# Reviewing antibody changes against the glucosidase 2 MRH domain

A tryptophan on a strand stands out in this site on the MRH domain of human glucosidase 2 subunit beta. The site also includes two loop phenylalanines and both ends of the domain's chain. All structures and effects on binding described here are computed, and none has been measured.

Target sequence: SQCYELTTNEYVYRLCPFKLVSQKPKLGGSPTSLGTWGSWIGPDHDKFSAMKYEQGTGCWQGPNRSTTVRLLCGKETMVTSTTEPSRCEYLMELMTPAACPE

Starting antibody Fv: VH: QVQLQQSGPRLVRPSQTLSLTCAISGDSVSTSGAFWSWIRQSPSRGLEWLGRTFYYSSWSNDYAVSVKSRITVNPDTSRNQFTLQLNSVTPEDTALYYCARSFRGSGPLSLPFDYWGQGTLVTVSS VL: QSALTQPASVSGSPGQSITISCTGTSSDVGSMEFLSWYQQHPDKAPKVLLYEVSKRASGVSSRFSGSKSGNTASLTISGLQAEDQADYHCSSLADLTSFVFGGGTKLTVL

Antibody residues carry H: for the heavy chain or L: for the light chain, and target residues have no prefix. Numbering is sequential along each chain rather than by an antibody scheme.

## Round 1: H:tyrosine 56 to arginine, H:glycine 107 to serine, L:glycine 30 to valine

Predicted affinity is higher than at the start, and all three changes are kept. In CDR-H3, H:Ser107 meets Phe48, where glycine had no steady contact. In CDR-H2, H:Arg56 gives up tyrosine's packing against Cys73 and Cys100 for glancing contacts, while L:Val30 in CDR-L1 still only grazes Phe18. Elsewhere, L:Asp95 gains a backbone hydrogen bond to Tyr4 and L:Leu96 reaches Met51. No single change can take the credit.

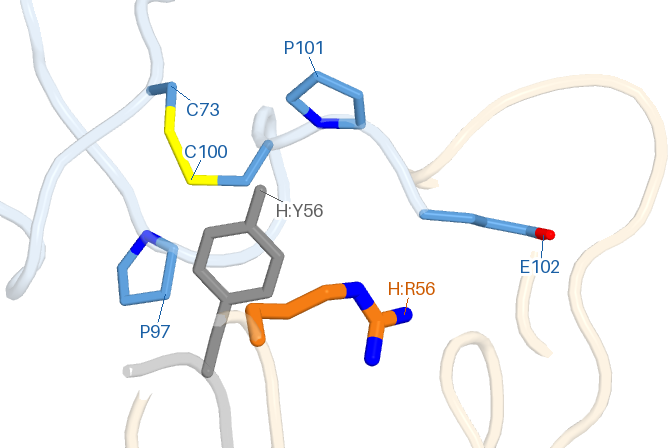
H:tyrosine 56 to arginine, with the old side chain gray, the new one orange, and target residues including Cys73, Pro97 and Cys100 blue. In every panel, a dashed line is a polar contact in that particular model; the text counts only contacts that most of the models share.

## Round 2: H:serine 32 to tyrosine, H:serine 107 to leucine, L:phenylalanine 34 to histidine

This set lowers predicted affinity and is dropped. L:His34 in CDR-L1 keeps Phe48 but loses Trp40, and its polar ring may suit this aromatic patch poorly. The larger H:Leu107 finds no partner beyond Phe48, and H:Tyr32 in CDR-H1 merely brushes the target's C-terminus.

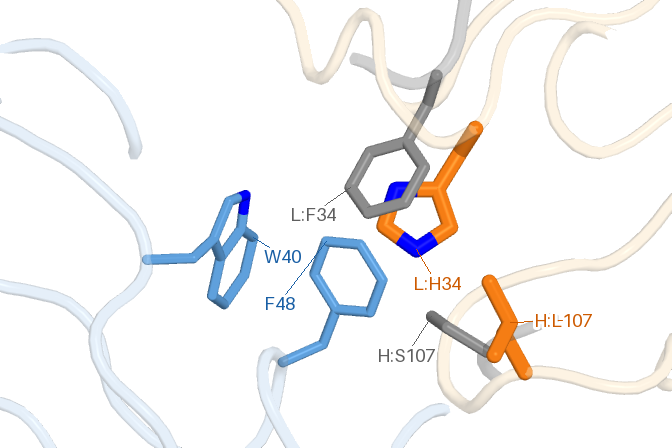
L:phenylalanine 34 to histidine and H:serine 107 to leucine, beside Trp40 and Phe48.

## Round 3: H:serine 107 to phenylalanine, L:valine 30 to glycine, L:serine 31 to asparagine

Predicted affinity is probably lower, so the round 1 design stays. L:Ser31 lay against Phe18 and hydrogen-bonded to Trp40, whereas asparagine turns to Trp37. CDR-L3 loses two hydrogen bonds to Tyr4, suggesting a shifted light chain. H:Phe107 simply keeps the Phe48 contact.

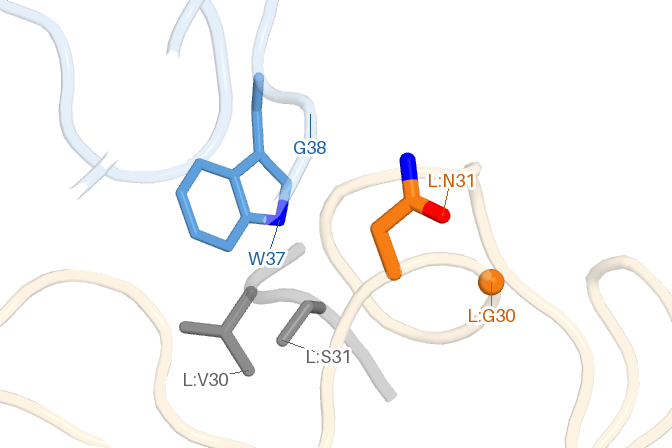
L:serine 31 to asparagine and L:valine 30 to glycine near Trp37 and Gly38, with the old binder overlaid on the new pose.

## Round 4: H:serine 32 to arginine, L:valine 30 to tyrosine, L:aspartate 95 to isoleucine

Predicted affinity is far lower, and the changes are discarded. The modelled complex is too uncertain to read new contacts. L:Asp95 in CDR-L3 had the most to lose, with hydrogen bonds to Gln2 and Tyr4, and a branched hydrophobic residue may fit badly there.

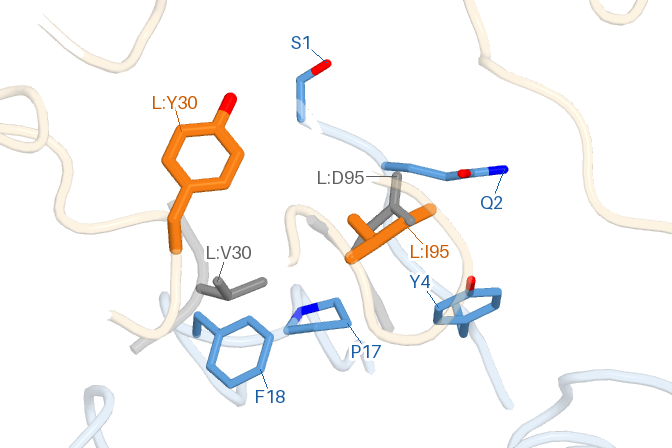
L:aspartate 95 to isoleucine and L:valine 30 to tyrosine, with Gln2, Tyr4 and Phe18.

## Round 5: L:serine 27 to aspartate, L:glutamate 33 to methionine, L:leucine 96 to phenylalanine

This variant is also dropped, with far lower predicted affinity and no reliable placement. L:Leu96 sat among Pro17, Phe18, Met51 and Leu71, a hydrophobic pocket where a rigid ring may not fit. Replacing L:Glu33, which lay against Trp40 and Phe48, could matter too.

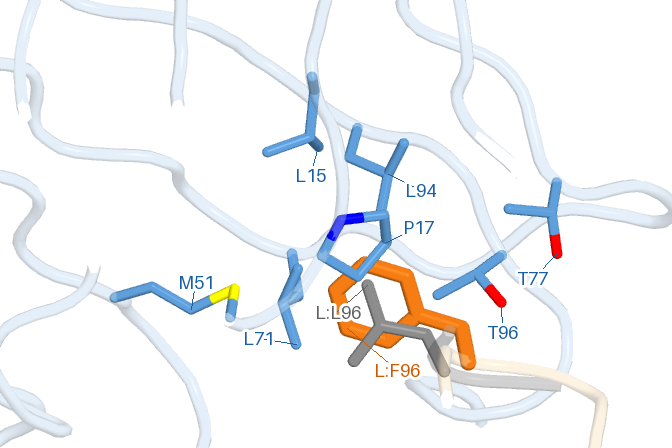
L:leucine 96 to phenylalanine among Pro17, Met51, Leu71 and Leu94.

## Round 6: H:arginine 56 to tyrosine, L:phenylalanine 34 to leucine, L:lysine 55 to alanine

The result is lower predicted affinity, and nothing is kept. H:Tyr56 rests on Pro97 and Cys100 and hydrogen-bonds to the backbone of Cys100 and Pro101. L:Leu34 retains Phe48 without Trp40, H:Val65 loses Gln2, and L:55 in CDR-L2 has no steady contact either way. With several hydrogen bonds gained, the contacts do not explain the decline.

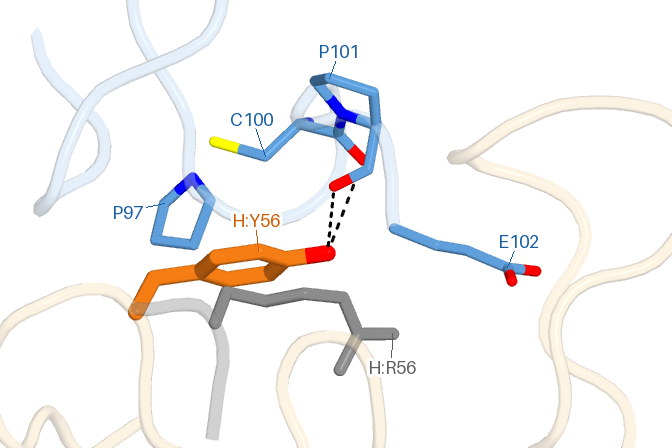
H:arginine 56 to tyrosine beside Pro97, Cys100 and Pro101.

## Round 7: H:phenylalanine 54 to valine, H:arginine 56 to methionine, H:serine 60 to leucine

These CDR-H2 changes lower predicted affinity and are set aside. Valine appears too short to reach Pro97, where H:Phe54 offered a typically favorable pairing of aromatic ring and proline. H:Leu60 now meets Pro97 and H:Met56 skims it, but the light chain loses its Tyr4 bonds and Met51 contact.

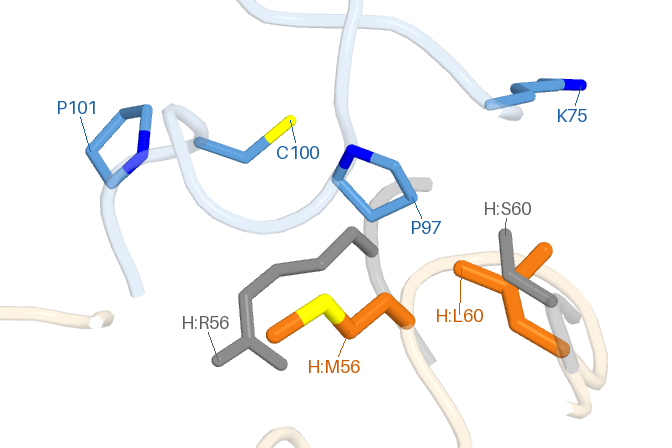
H:serine 60 to leucine and H:arginine 56 to methionine, near Lys75 and Pro97.

## Round 8: H:proline 108 to glycine, L:phenylalanine 34 to leucine, L:phenylalanine 99 to leucine

Predicted affinity is higher, making this the best design so far. H:Gly108 forms a backbone-to-backbone hydrogen bond with Ala98, which proline only grazed, and H:Leu109 gains Phe48 and Ala98. Glycine's flexibility may let CDR-H3 settle closer. L:Leu34 keeps only Phe48, and L:Leu99 makes no steady contact. Since L:Leu34 also appears in round 6, its own contribution is uncertain.

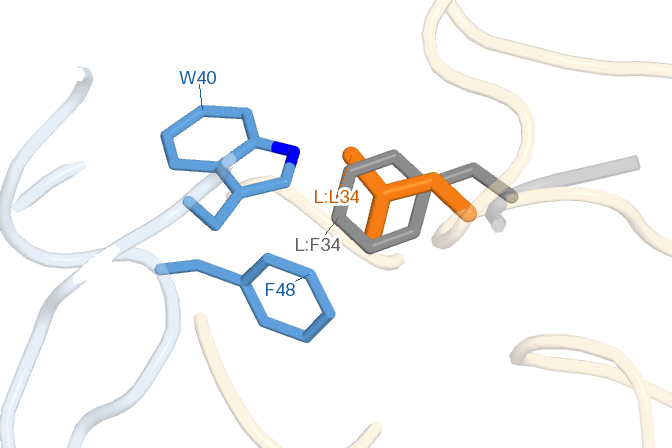
L:phenylalanine 34 to leucine beside Trp40 and Phe48.

## Round 9: L:leucine 34 to valine, L:glutamate 52 to methionine, L:alanine 94 to valine

Far lower predicted affinity leaves the round 8 design in place. L:Val34 and L:Met52 both contact Phe48, and L:Val94 stays marginal. The losses lie in the heavy chain, where H:Arg104 and H:Gly108 give up hydrogen bonds to Cys100 and Ala98. The light-chain changes may displace CDR-H3 indirectly.

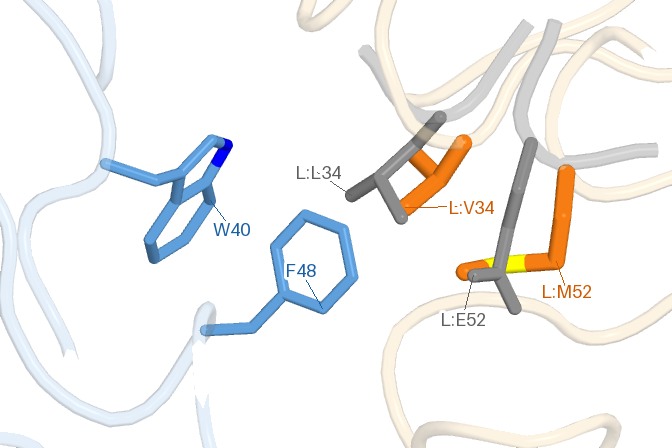
L:leucine 34 to valine and L:glutamate 52 to methionine, with Trp40 and Phe48.

## Round 10: H:leucine 111 to threonine

This single change gives higher predicted affinity and is carried forward. Neither side chain at this CDR-H3 position steadily touches the target, so contacts offer no explanation. The smaller, more polar threonine might influence the loop's shape.

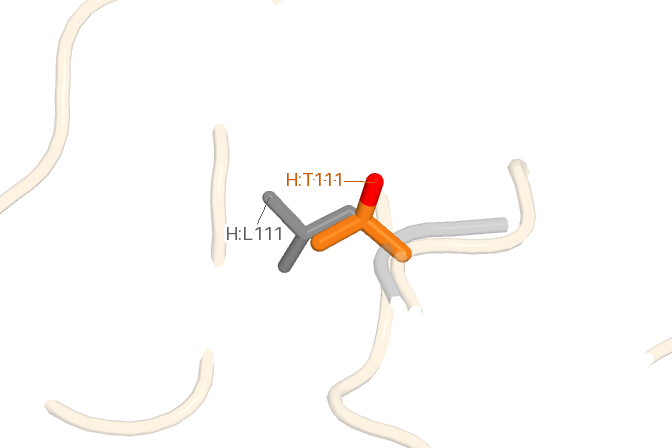
H:leucine 111 to threonine, with no target residue near enough to draw.

## Round 11: H:glycine 108 to valine, L:valine 30 to leucine, L:aspartate 95 to histidine

Against the round 10 design, predicted affinity is far lower, and the set is dropped. L:His95 still touches Ser1 and Gln2 but lacks aspartate's hydrogen bonds to Gln2 and Tyr4, suggesting that packing alone is insufficient there. H:Val108 reaches Ala99 but may restrict the loop, while L:Leu30 remains peripheral.

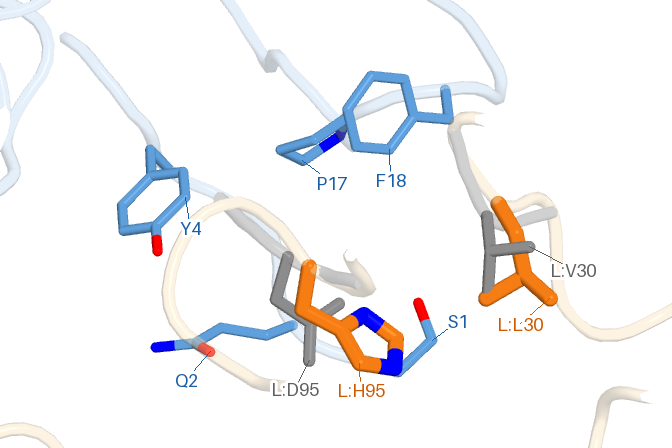
L:aspartate 95 to histidine and L:valine 30 to leucine, near Gln2, Tyr4 and Phe18.

## Round 12: H:serine 107 to glycine, L:valine 30 to glycine, L:leucine 34 to phenylalanine

Restoring these starting residues makes predicted affinity far lower, so their replacements stay. L:Phe34 regains Trp40, and the L:Gly30 backbone bonds to it. However, H:Gly107 and H:Leu109 lose touch with Phe48, L:Val29 leaves Phe18, and L:Ser31 loses its Trp40 bond. The replacements may jointly support a better loop arrangement.

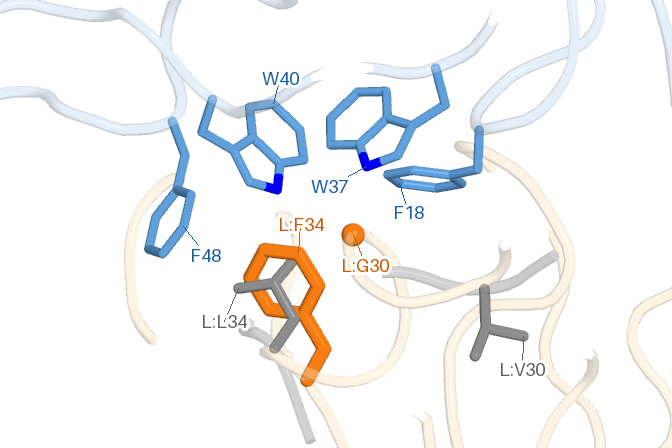
L:leucine 34 to phenylalanine and L:valine 30 to glycine, with Phe18, Trp40 and Phe48.

## Round 13: H:serine 60 to phenylalanine, H:arginine 104 to valine, H:glycine 108 to isoleucine

Predicted affinity comes out far lower, and none of these is retained. H:Arg104 formed a salt bridge with Glu102, which short, neutral valine cannot replace. H:Phe60 covers Lys75 and Pro97, and H:Ile108 lies along Ala98 to Cys100. The lost charge pair, or the loss of glycine's flexibility, plausibly outweighs that added packing.

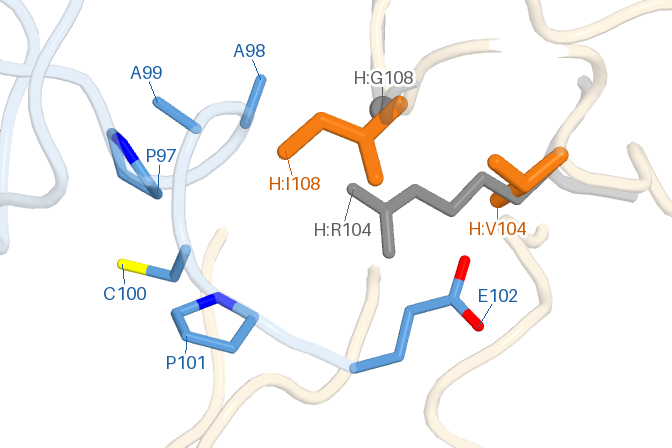
H:glycine 108 to isoleucine and H:arginine 104 to valine, along Pro97 to Glu102.

## Round 14: H:threonine 111 to leucine, L:valine 30 to glycine, L:serine 31 to asparagine

Predicted affinity is about the same, and the best design so far stands. L:Asn31 keeps Phe18 but loses the Trp40 hydrogen bond, while the L:Gly30 backbone gains one. H:Leu111 has no steady contact. Given round 10, the light-chain changes may offset the loss of threonine.

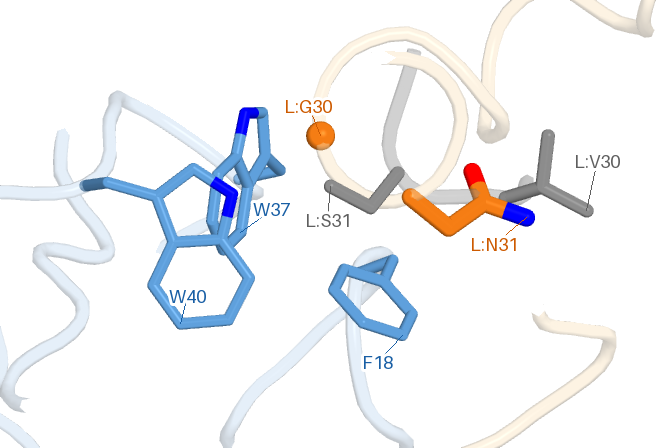
L:serine 31 to asparagine and L:valine 30 to glycine, beside Phe18, Trp37 and Trp40.

## Round 15: L:serine 27 to glutamate, L:glutamate 33 to tyrosine, L:aspartate 95 to isoleucine

With far lower predicted affinity, this variant is discarded. It has no trustworthy modelled position on the target. L:Ser27 had no steady contact, so the likelier causes are the loss of L:Glu33 against Trp40 and Phe48 or of L:Asp95 at the target's N-terminus.

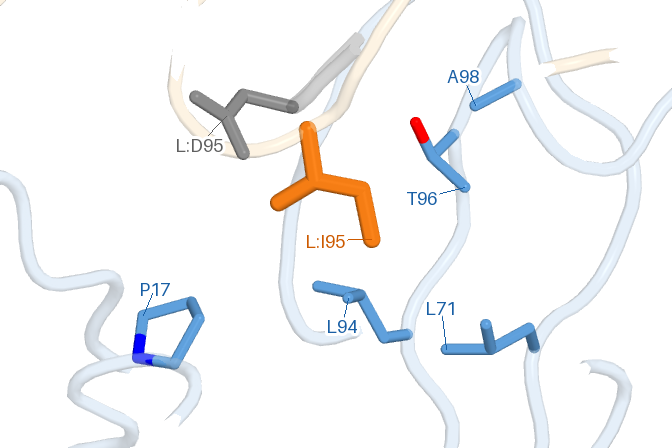
L:aspartate 95 to isoleucine near Pro17, Leu71 and Leu94, with the old binder overlaid on the new pose.

## Round 16: L:serine 31 to isoleucine

This change alone makes predicted affinity far lower and is not kept. Isoleucine touches Phe18, Trp37 and Trp40 but cannot make serine's hydrogen bond. L:Val29 loses Phe18 and L:Glu33 loses Trp40, suggesting that the branched side chain pushes its neighbors away.

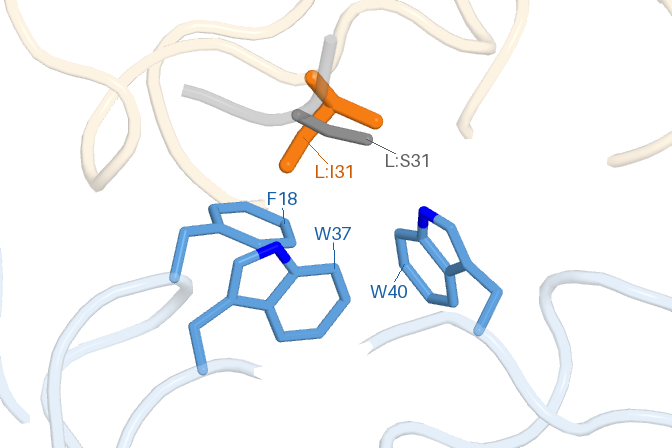
L:serine 31 to isoleucine among Phe18, Trp37 and Trp40.

## Round 17: L:serine 31 to alanine

Predicted affinity is essentially unchanged, and serine stays. Alanine keeps Phe18, while L:Glu33 takes over hydrogen bonding to Trp40. The hydroxyl therefore seems dispensable, pointing to bulk or shape as isoleucine's problem. H:Leu109 loses Phe48 here too, so that loss alone is unlikely to explain earlier declines.

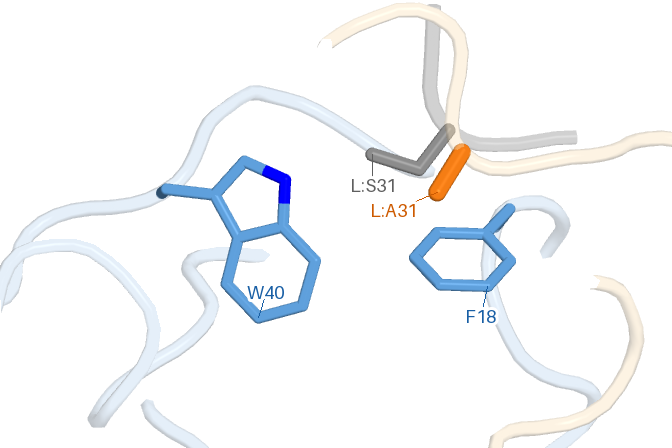
L:serine 31 to alanine beside Phe18 and Trp40.

## Round 18: H:phenylalanine 54 to tyrosine, H:serine 58 to aspartate, L:valine 30 to aspartate

Together these give far lower predicted affinity and are dropped. H:Tyr54 keeps Pro97, and H:Asp58 still only skims Lys75. L:Asp30 engages Trp37 through Trp40, while L:Val29 loses Phe18 and L:Ser31 its Trp40 bond. The charged residue may draw CDR-L1 out of position.

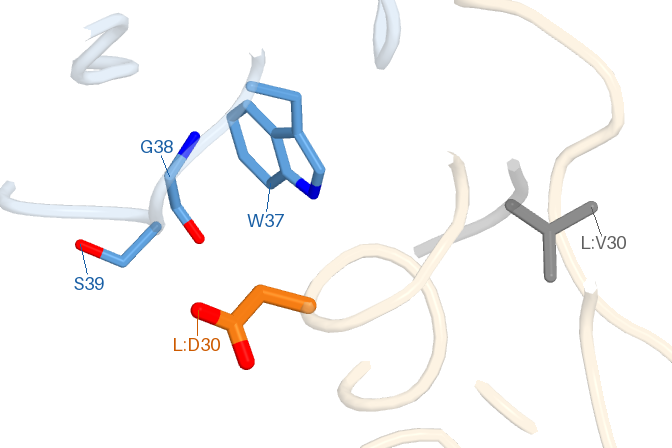
L:valine 30 to aspartate near Trp37, Gly38 and Ser39, with the old binder overlaid on the new pose.

## Round 19: H:serine 106 to tryptophan, H:serine 107 to leucine, L:threonine 97 to tyrosine

Predicted affinity is far lower, and nothing carries forward. No dependable binding arrangement emerges. Both serines lay at the edge of Phe48 and L:Thr97 rested on Thr77, so enlarging all three may crowd the interface.

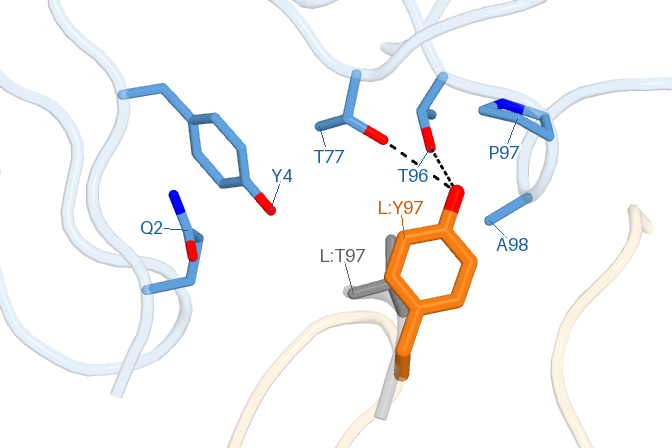
L:threonine 97 to tyrosine near Gln2, Tyr4 and Thr77.

## The resulting design

The round 10 design is the overall best, with a confidently modelled interface and far higher predicted affinity than the start. It carries H:Arg56, H:Ser107, H:Gly108, H:Thr111, L:Val30, L:Leu34 and L:Leu99.

Final sequence: VH: QVQLQQSGPRLVRPSQTLSLTCAISGDSVSTSGAFWSWIRQSPSRGLEWLGRTFYRSSWSNDYAVSVKSRITVNPDTSRNQFTLQLNSVTPEDTALYYCARSFRGSSGLSTPFDYWGQGTLVTVSS VL: QSALTQPASVSGSPGQSITISCTGTSSDVVSMELLSWYQQHPDKAPKVLLYEVSKRASGVSSRFSGSKSGNTASLTISGLQAEDQADYHCSSLADLTSLVFGGGTKLTVL

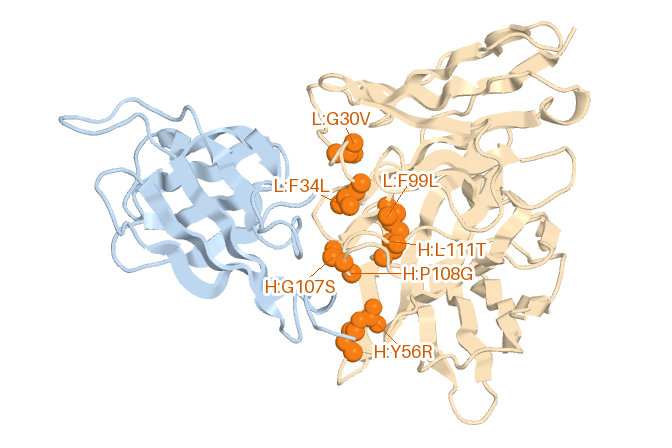
The final complex, with the target pale blue, the binder pale orange, and side chains that differ from the start as orange spheres.

## What this target wants from a binder

The predictions favor modestly sized side chains against the aromatic patch. L:Val29, L:Ser31 and L:Leu93 cover Phe18, L:Glu33 and H:Leu109 span Trp40 and Phe48, and L:Leu34 adds to Phe48. Single changes support serine or alanine over isoleucine at L:31 and, away from the interface, threonine over leucine at H:111.

The remaining preferences come from grouped changes and are less certain. The predictions favor leucine at L:96 in the hydrophobic pocket, a hydrogen-bonding aspartate at L:95 for the N-terminus, and arginine at H:104 opposite Glu102. They also favor phenylalanine at H:54 against Pro97 and a flexible glycine at H:108.

They disfavor a negative charge at L:30, hydrophobic replacements for L:Glu33 or L:Asp95, and enlarging several small interface residues at once. Extra contacts at a changed position often accompany lower predicted affinity when neighboring residues lose theirs.